# Supplementary Note: Sequence Changes in a Minibinder Against a Cytokinin Riboside 5'-Monophosphate Phosphoribohydrolase

## The chemical problem

The target is the cytokinin riboside 5'-monophosphate phosphoribohydrolase from Legionella. Its site sets non-polar surface (Trp120, Phe145, Leu148, Val165, Ile167, Met168) beside polar groups that need hydrogen-bonding partners (Asn136, Asn138, Asn142, His143) and charges of both signs (Lys17 and Arg149; Glu159 and Glu180). A binder must cover the first without stranding the others. All structures and outcomes here are computed; no assay has tested them.

Target sequence: MSETTYICVFLGAKEGKSPVYRSNARLLGLELAKQNCTLVYGGARNGLMGVLADAVLDAGGKAIGVMPTSLASELHHDQLTKLHVVESMQDRKALMSELADAFVFFPGGLGTFEELFEVWSAKKIGIHDKPLGFLNINGYYNHLFHFLRTCSEEHFITENQLQQVSIMDNPAELIKHTKEQIQQGVCEAIT

Starting minibinder, 63 residues: QLIEYNIVVAVADLGGDVDFDSEVDEDEKVTVKVIANGVLNINEYLKVYDEVKAYLLEKKKLQ

The starting sequence has no reliable predicted placement on the target, so its contacts are unknown. Each candidate is built on the parent sequence, the best so far, and its replacements carry forward only if it is predicted to bind better.

## D19N and F20L

Both replacements lie in a binder loop. Asp19 gives up its charge for an amide, and Phe20 gives up its aromatic ring for a smaller aliphatic chain. What the old residues touch is unknown.

Affinity of the binder for the target following D19N and F20L, with the parent sequence as reference, is predicted to decrease. The candidate also lacks a dependable pose, so contacts cannot explain the result.

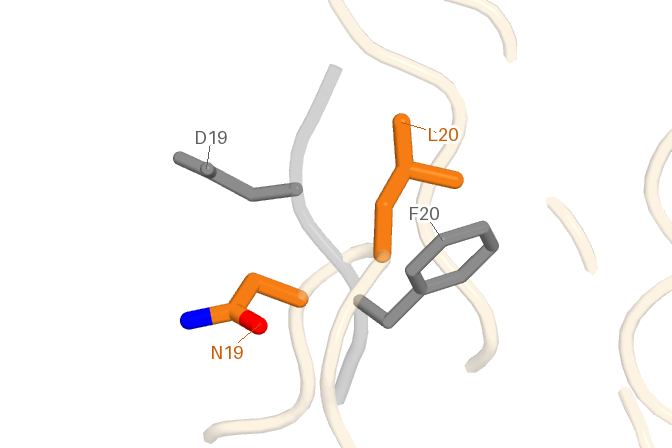
D19N and F20L, with the old side chains gray and the new ones orange, the old binder laid onto the new pose; no target residue is close enough to be drawn. Throughout, dashed lines are the polar contacts of just the one model drawn; the text counts only contacts that most of the models share.

## A12S, F20L and E23D

These loop replacements add a hydroxyl at position 12, repeat the exchange of Phe20 for leucine, and shorten the acid at position 23. The parent's contacts here remain unknown.

If the binder takes on A12S, F20L and E23D, its engagement with the target will likely be impaired. No trustworthy contacts emerge, and the cause stays open.

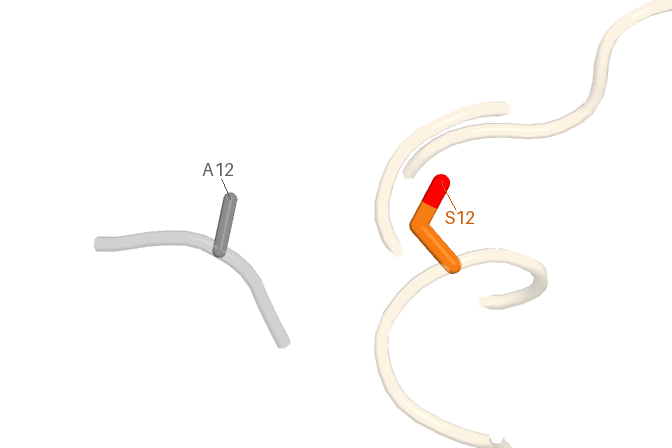
A12S, with the old binder laid onto the new pose; no target residue is close enough to be drawn.

## A10E, Y45A and D50E

Position 10 lies in the first strand, and positions 45 and 50 in the helix. A small residue becomes an acid, an aromatic one becomes small, and an acid gains length. No prior contacts can be read.

The combination A10E, Y45A and D50E is predicted to strengthen binding to the target by a large margin. A confident pose now appears: Glu10 hydrogen-bonds to the target's His143, Ala45 packs on Ile167, and Glu50 forms a salt bridge with Arg149. The new polar pairings plausibly help, but the three effects cannot be separated here. All three replacements enter the parent sequence.

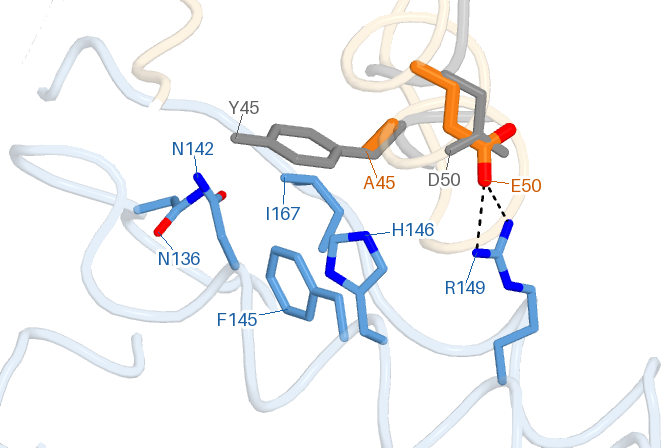
Y45A and D50E, with target residues Asn136, Asn142, Phe145, His146, Arg149 and Ile167.

## Y5I, L40V and I42V

In the parent, strand residue Tyr5 packs on the target's Met168. Loop residue Leu40 shares a backbone-to-backbone hydrogen bond with Ile167. Helix residue Ile42 packs among Trp120, Phe145, Val165 and Ile167.

Affinity of the binder for the target following Y5I, L40V and I42V, with the parent sequence as reference, is predicted to decrease sharply. The confident pose is lost. All three new side chains are non-polar but smaller, so reduced coverage of the greasy surface is a likely factor.

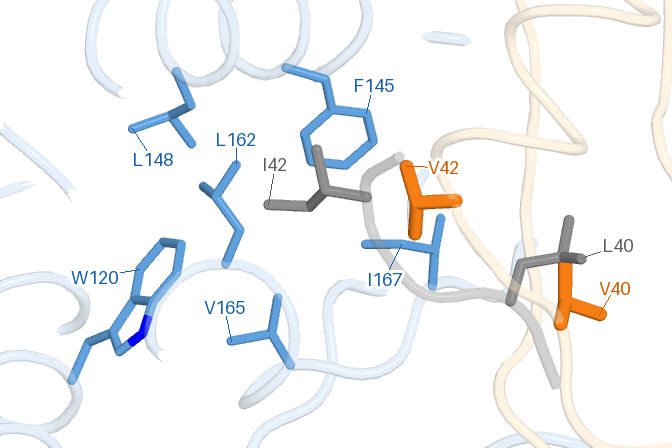
I42V and L40V, the variant laid onto the earlier design's pose, with target residues Trp120, Phe145, Leu148, Leu162, Val165 and Ile167.

## Q1L and E10K

Gln1, in a loop, only grazes the target's Lys176 and Glu180. Glu10 hydrogen-bonds to His143.

If the binder takes on Q1L and E10K, its engagement with the target will likely be severely impaired. No firm new contacts can be read. Lysine reverses the charge beside His143, which probably removes a favorable pairing.

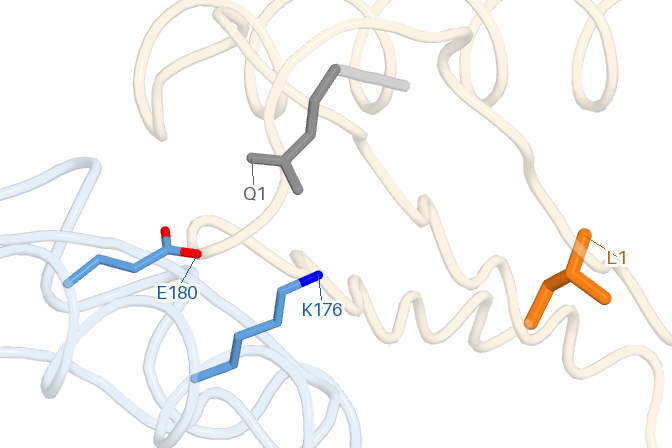
Q1L, the variant laid onto the earlier design's pose, with target residues Lys176 and Glu180.

## E10N and N43K

Glu10 again starts with its hydrogen bond to the target's His143, while helix residue Asn43 hydrogen-bonds to Glu159.

Together, E10N and N43K are predicted to weaken binding to the target greatly. The interface is no longer resolved. Asparagine is shorter than glutamate and uncharged, so it may serve His143 less well. Lysine should suit Glu159 by charge, so its part in the loss is unclear.

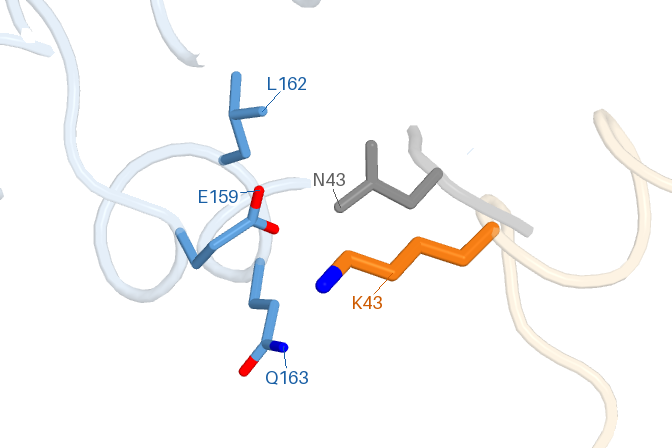
N43K, the variant laid onto the earlier design's pose, with target residues Glu159, Leu162 and Gln163.

## I3E, L40E and E50H

Strand residue Ile3 packs on the target's Met168, Leu40 holds its backbone pairing with Ile167, and Glu50 bridges to Arg149.

Affinity of the binder for the target following I3E, L40E and E50H, with the parent sequence as reference, is predicted to fall steeply. No reliable placement remains. Two acids replace greasy side chains near non-polar target residues, a likely burden, though the three changes cannot be told apart.

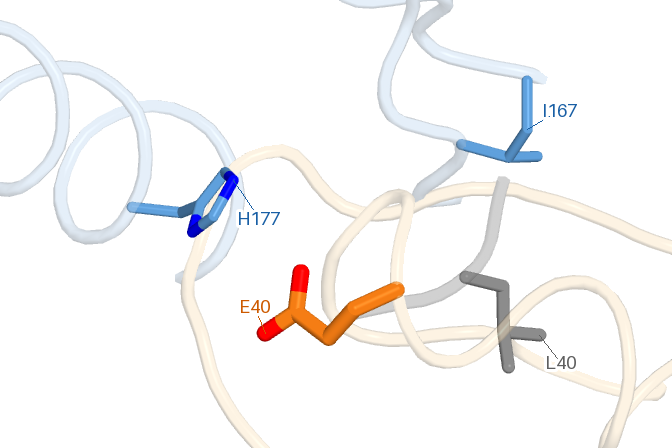
L40E, the variant laid onto the earlier design's pose, with target residues Ile167 and His177.

## E10G and L40E

Here the side chain that hydrogen-bonds to the target's His143 is removed entirely, and Leu40, paired through its backbone with Ile167, again becomes an acid.

If the binder takes on E10G and L40E, its engagement with the target will likely be badly impaired. The pose is again uncertain. Glycine has no side chain to offer His143, which may account for part of the loss.

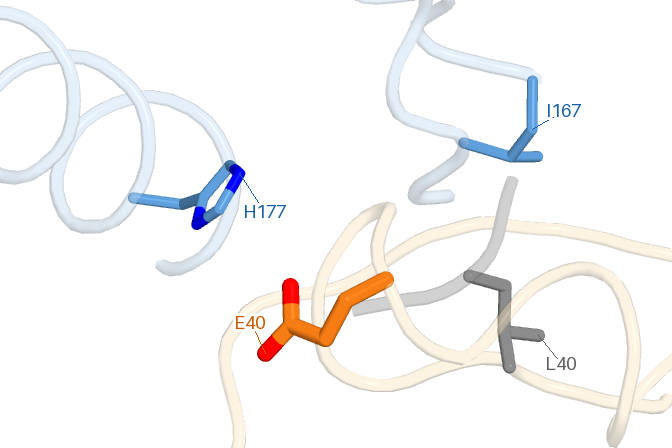
L40E, the variant laid onto the earlier design's pose, with target residues Ile167 and His177.

## V8I, L40Q and N41D

Strand residue Val8 packs on the target's Asn138 and Gly139, and its backbone hydrogen-bonds to Asn142. Leu40 keeps its backbone link to Ile167, and loop residue Asn41 packs on Gln163.

The set V8I, L40Q and N41D is predicted to weaken binding to the target strongly. No contacts can be assigned with confidence. Isoleucine is bulkier than valine and may crowd its neighbors, but the other two replacements could matter as much.

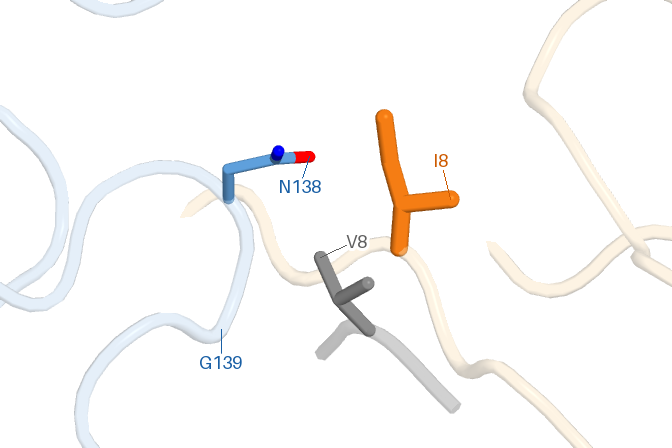
V8I, the variant laid onto the earlier design's pose, with target residues Asn138 and Gly139.

## E10D, N43D and E50D

Two acids are shortened and Asn43 becomes one. They begin with hydrogen bonds to the target's His143 (Glu10) and Glu159 (Asn43), and a salt bridge to Arg149 (Glu50).

Affinity of the binder for the target following E10D, N43D and E50D, with the parent sequence as reference, is predicted to decrease. This pose is readable. Asp10 and Asp50 keep their partners, while Asp43 places like charge near Glu159. Elsewhere, the binder's Asp27 trades its salt bridge with Lys17 for a hydrogen bond to Ser18, and Lys29 loses its hydrogen bond to the backbone of Asn138. These outlying losses may contribute.

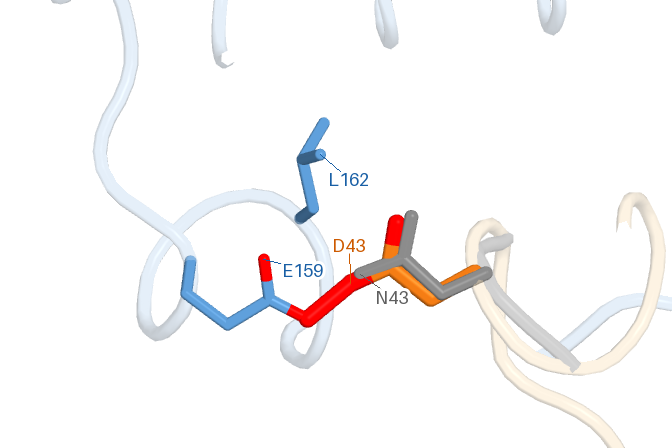
N43D, with target residues Glu159 and Leu162.

## Q1E, D27E and I42M

Gln1 makes slight contact with the target's Lys176 and Glu180, loop residue Asp27 forms a salt bridge with Lys17, and Ile42 packs among Trp120, Phe145, Val165 and Ile167.

If the binder takes on Q1E, D27E and I42M, its engagement with the target will likely be severely impaired. The predicted placement dissolves. Methionine is non-polar but differently shaped, and may fill the space around position 42 less well.

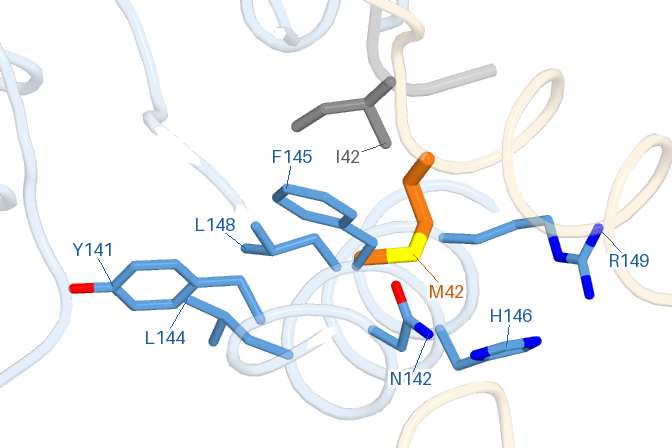
I42M, the variant laid onto the earlier design's pose, with target residues Tyr141, Asn142, Leu144, Phe145, His146, Leu148 and Arg149.

## E10Y and D13S

Glu10 hydrogen-bonds to the target's His143, and loop residue Asp13 brushes the same histidine.

The pair E10Y and D13S is predicted to weaken binding to the target by a large margin. No dependable contacts replace the old ones. Both replacements remove negative charge near His143, a plausible cause.

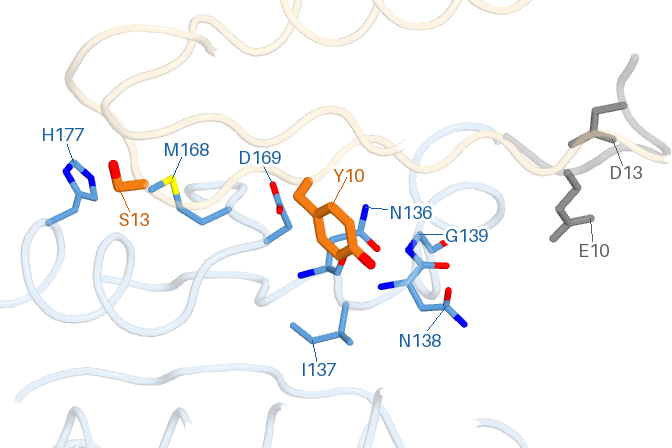
E10Y and D13S, the variant laid onto the earlier design's pose, with target residues Asn136, Ile137, Asn138, Gly139, Met168, Asp169 and His177.

## N6R, E10T and L40S

Strand residue Asn6 hydrogen-bonds to the target's Asp169 through both backbone and side chain. Glu10 engages His143, and Leu40 pairs with Ile167 through its backbone.

Affinity of the binder for the target following N6R, E10T and L40S, with the parent sequence as reference, is predicted to drop markedly. No confident interface survives. Threonine is shorter than glutamate and lacks its charge, so the pairing with His143 probably suffers; the other two shares are unknown.

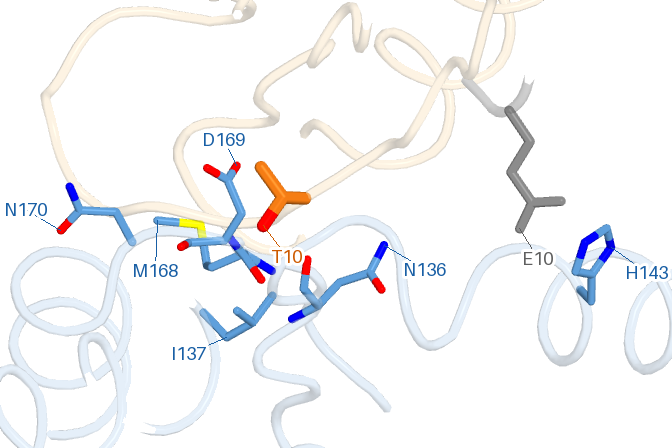
E10T, the variant laid onto the earlier design's pose, with target residues Asn136, Ile137, His143, Met168, Asp169 and Asn170.

## A45Y and E50D

Both replacements are in the helix. Ala45 packs on the target's Ile167, and Glu50 forms a salt bridge with Arg149.

If the binder takes on A45Y and E50D, its engagement with the target will likely be enhanced. Tyr45 packs on Phe145 and Ile167 and hydrogen-bonds to Asn136 and Asn142, while Asp50 keeps the salt bridge. The binder's Tyr5 also gains packing on Ile167 and a hydrogen bond to its backbone. An aromatic ring with a hydroxyl suits this mixed surface, though the pair was tested together. Both replacements enter the parent sequence, which keeps Glu10.

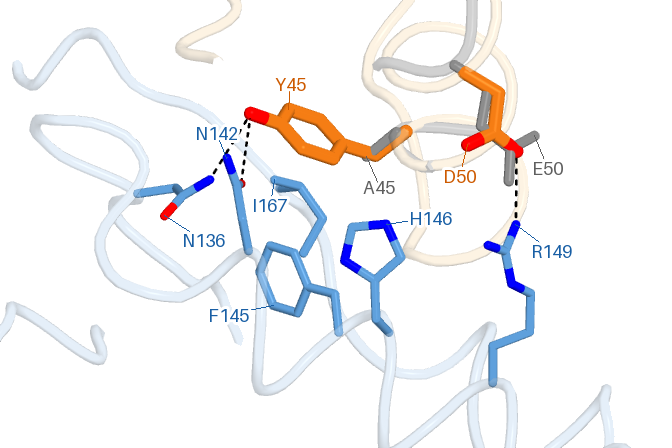
A45Y and E50D, with target residues Asn136, Asn142, Phe145, His146, Arg149 and Ile167.

## N43D and V48L

In the current parent, Asn43 touches the target's Arg149, Glu159 and Leu162 only lightly, and helix residue Val48 has no steady target contact.

Together, N43D and V48L are predicted to leave binding to the target about unchanged. Asp43 still grazes Glu159 and Leu162, Leu48 remains without a steady partner, and the binder's Lys29 now packs on Asn138. Such light contacts probably carry little weight. The parent sequence stays as it was.

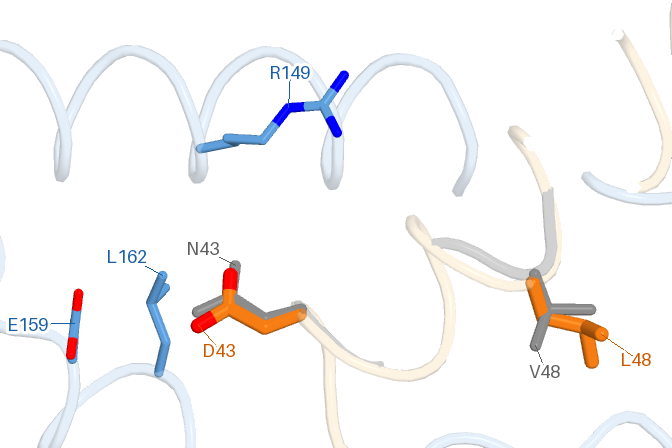
N43D and V48L, with target residues Arg149, Glu159 and Leu162.

## I3P, I42K and L46W

Ile3 packs on the target's Met168, Ile42 sits among Trp120, Phe145, Val165 and Ile167, and helix residue Leu46 packs on Phe145, His146 and Arg149.

Affinity of the binder for the target following I3P, I42K and L46W, with the parent sequence as reference, is predicted to decrease greatly. The pose cannot be trusted. Lysine brings a charge into non-polar surroundings, a likely penalty, but proline and tryptophan may also contribute.

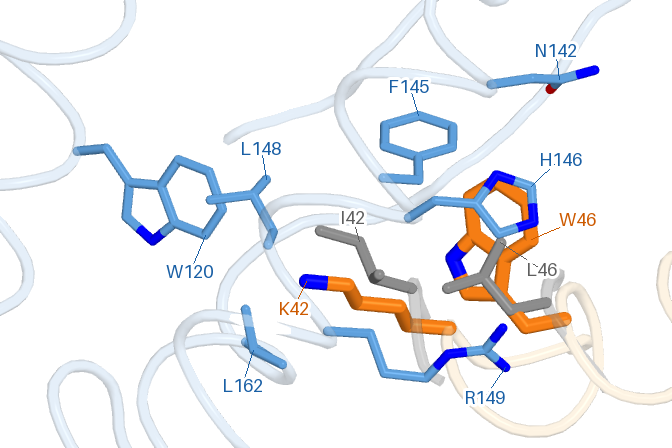
I42K and L46W, the variant laid onto the earlier design's pose, with target residues Trp120, Asn142, Phe145, His146, Leu148, Arg149 and Leu162.

## K29Y and Y49F

Lys29, in the second strand, hydrogen-bonds to the backbone of the target's Asn138. Helix residue Tyr49 packs on Asn142 and His146.

If the binder takes on K29Y and Y49F, its engagement with the target will likely be strongly impaired. Tyr29 finds no steady partner, and Phe49 keeps only His146. The binder also loses Asn6's side-chain hydrogen bond to Asp169 and Asp27's salt bridge with Lys17. The loss of several polar contacts at once fits the result.

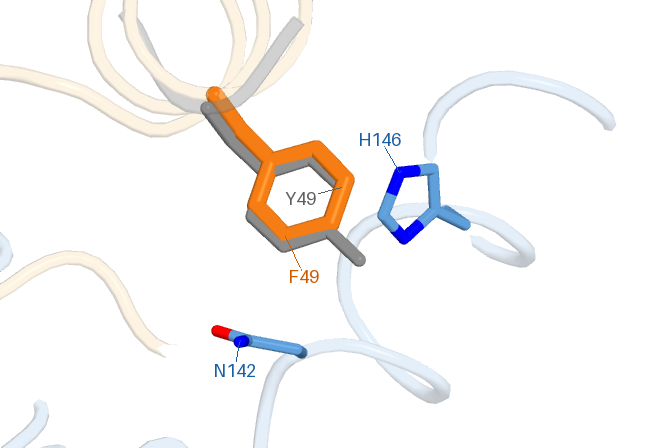
Y49F, with target residues Asn142 and His146.

## Y5H and I42V

Tyr5 now packs on the target's Ile167 and Met168 and hydrogen-bonds to the backbone of Ile167. Ile42 retains its non-polar surroundings.

The pair Y5H and I42V is predicted to weaken binding to the target severely. No reliable contacts remain. Histidine and valine are both smaller than the residues they replace, so poorer packing is a reasonable inference.

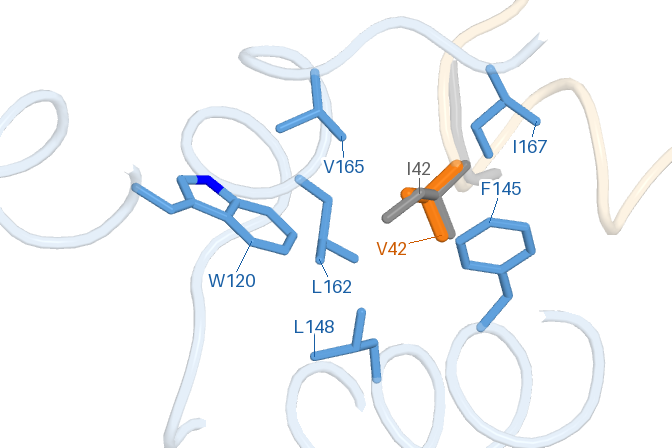
I42V, with target residues Trp120, Phe145, Leu148, Leu162, Val165 and Ile167.

## The best sequence

The best candidate is the one that introduced A45Y and E50D. Those replacements restore the starting residues at both positions, so A10E is its only net difference from the start, and it is predicted to bind far better.

Final sequence: QLIEYNIVVEVADLGGDVDFDSEVDEDEKVTVKVIANGVLNINEYLKVYDEVKAYLLEKKKLQ

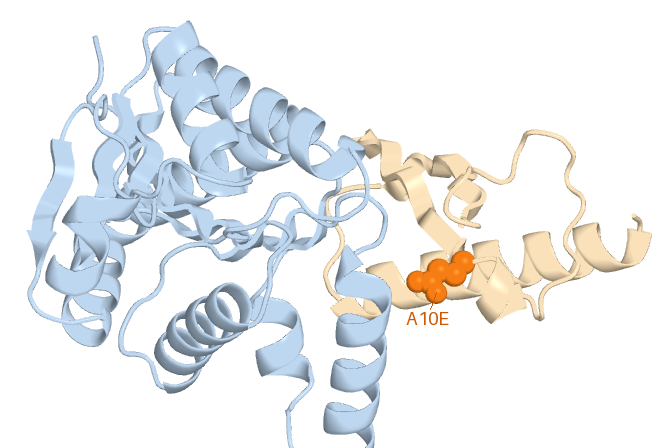
The whole final complex, target pale blue and binder pale orange, with the side chain that differs from the start, Glu10, as orange spheres.

## What this target wants from a binder

The predictions favor glutamate at position 10, facing the target's His143. This is the best-supported lesson, because A10E alone separates the final sequence from the start. Lysine, asparagine, glycine, aspartate, tyrosine and threonine all appear in weaker candidates, though always with other replacements. Aspartate, which keeps the hydrogen bond, appears in the mildest loss.

Position 42 favors isoleucine against Trp120, Phe145, Val165 and Ile167. Valine, methionine and lysine each accompany large predicted losses, so being non-polar does not seem to be enough. Tyrosine at 5 and isoleucine at 3 add cover near Met168, and leucine at 46 does so at Phe145. Leucine at 40 is also worth keeping, although its recorded contact runs through the backbone and does not explain why every substitute coincides with a large loss.

Tyrosine at 45 suits a surface that is part greasy, part amide. Position 50 needs an acid for Arg149, and either length keeps the salt bridge. Lys29, Asp27 and Asn6 supply polar contacts around the edge. Position 43 seems more tolerant of aspartate, which alongside V48L costs almost nothing, though lysine there accompanies a large loss.

The predictions advise against charge at position 42, loss of the acid at 10, and trimming side chains that cover the non-polar strip. Most of these warnings come from combined replacements, so single changes would be needed to confirm them.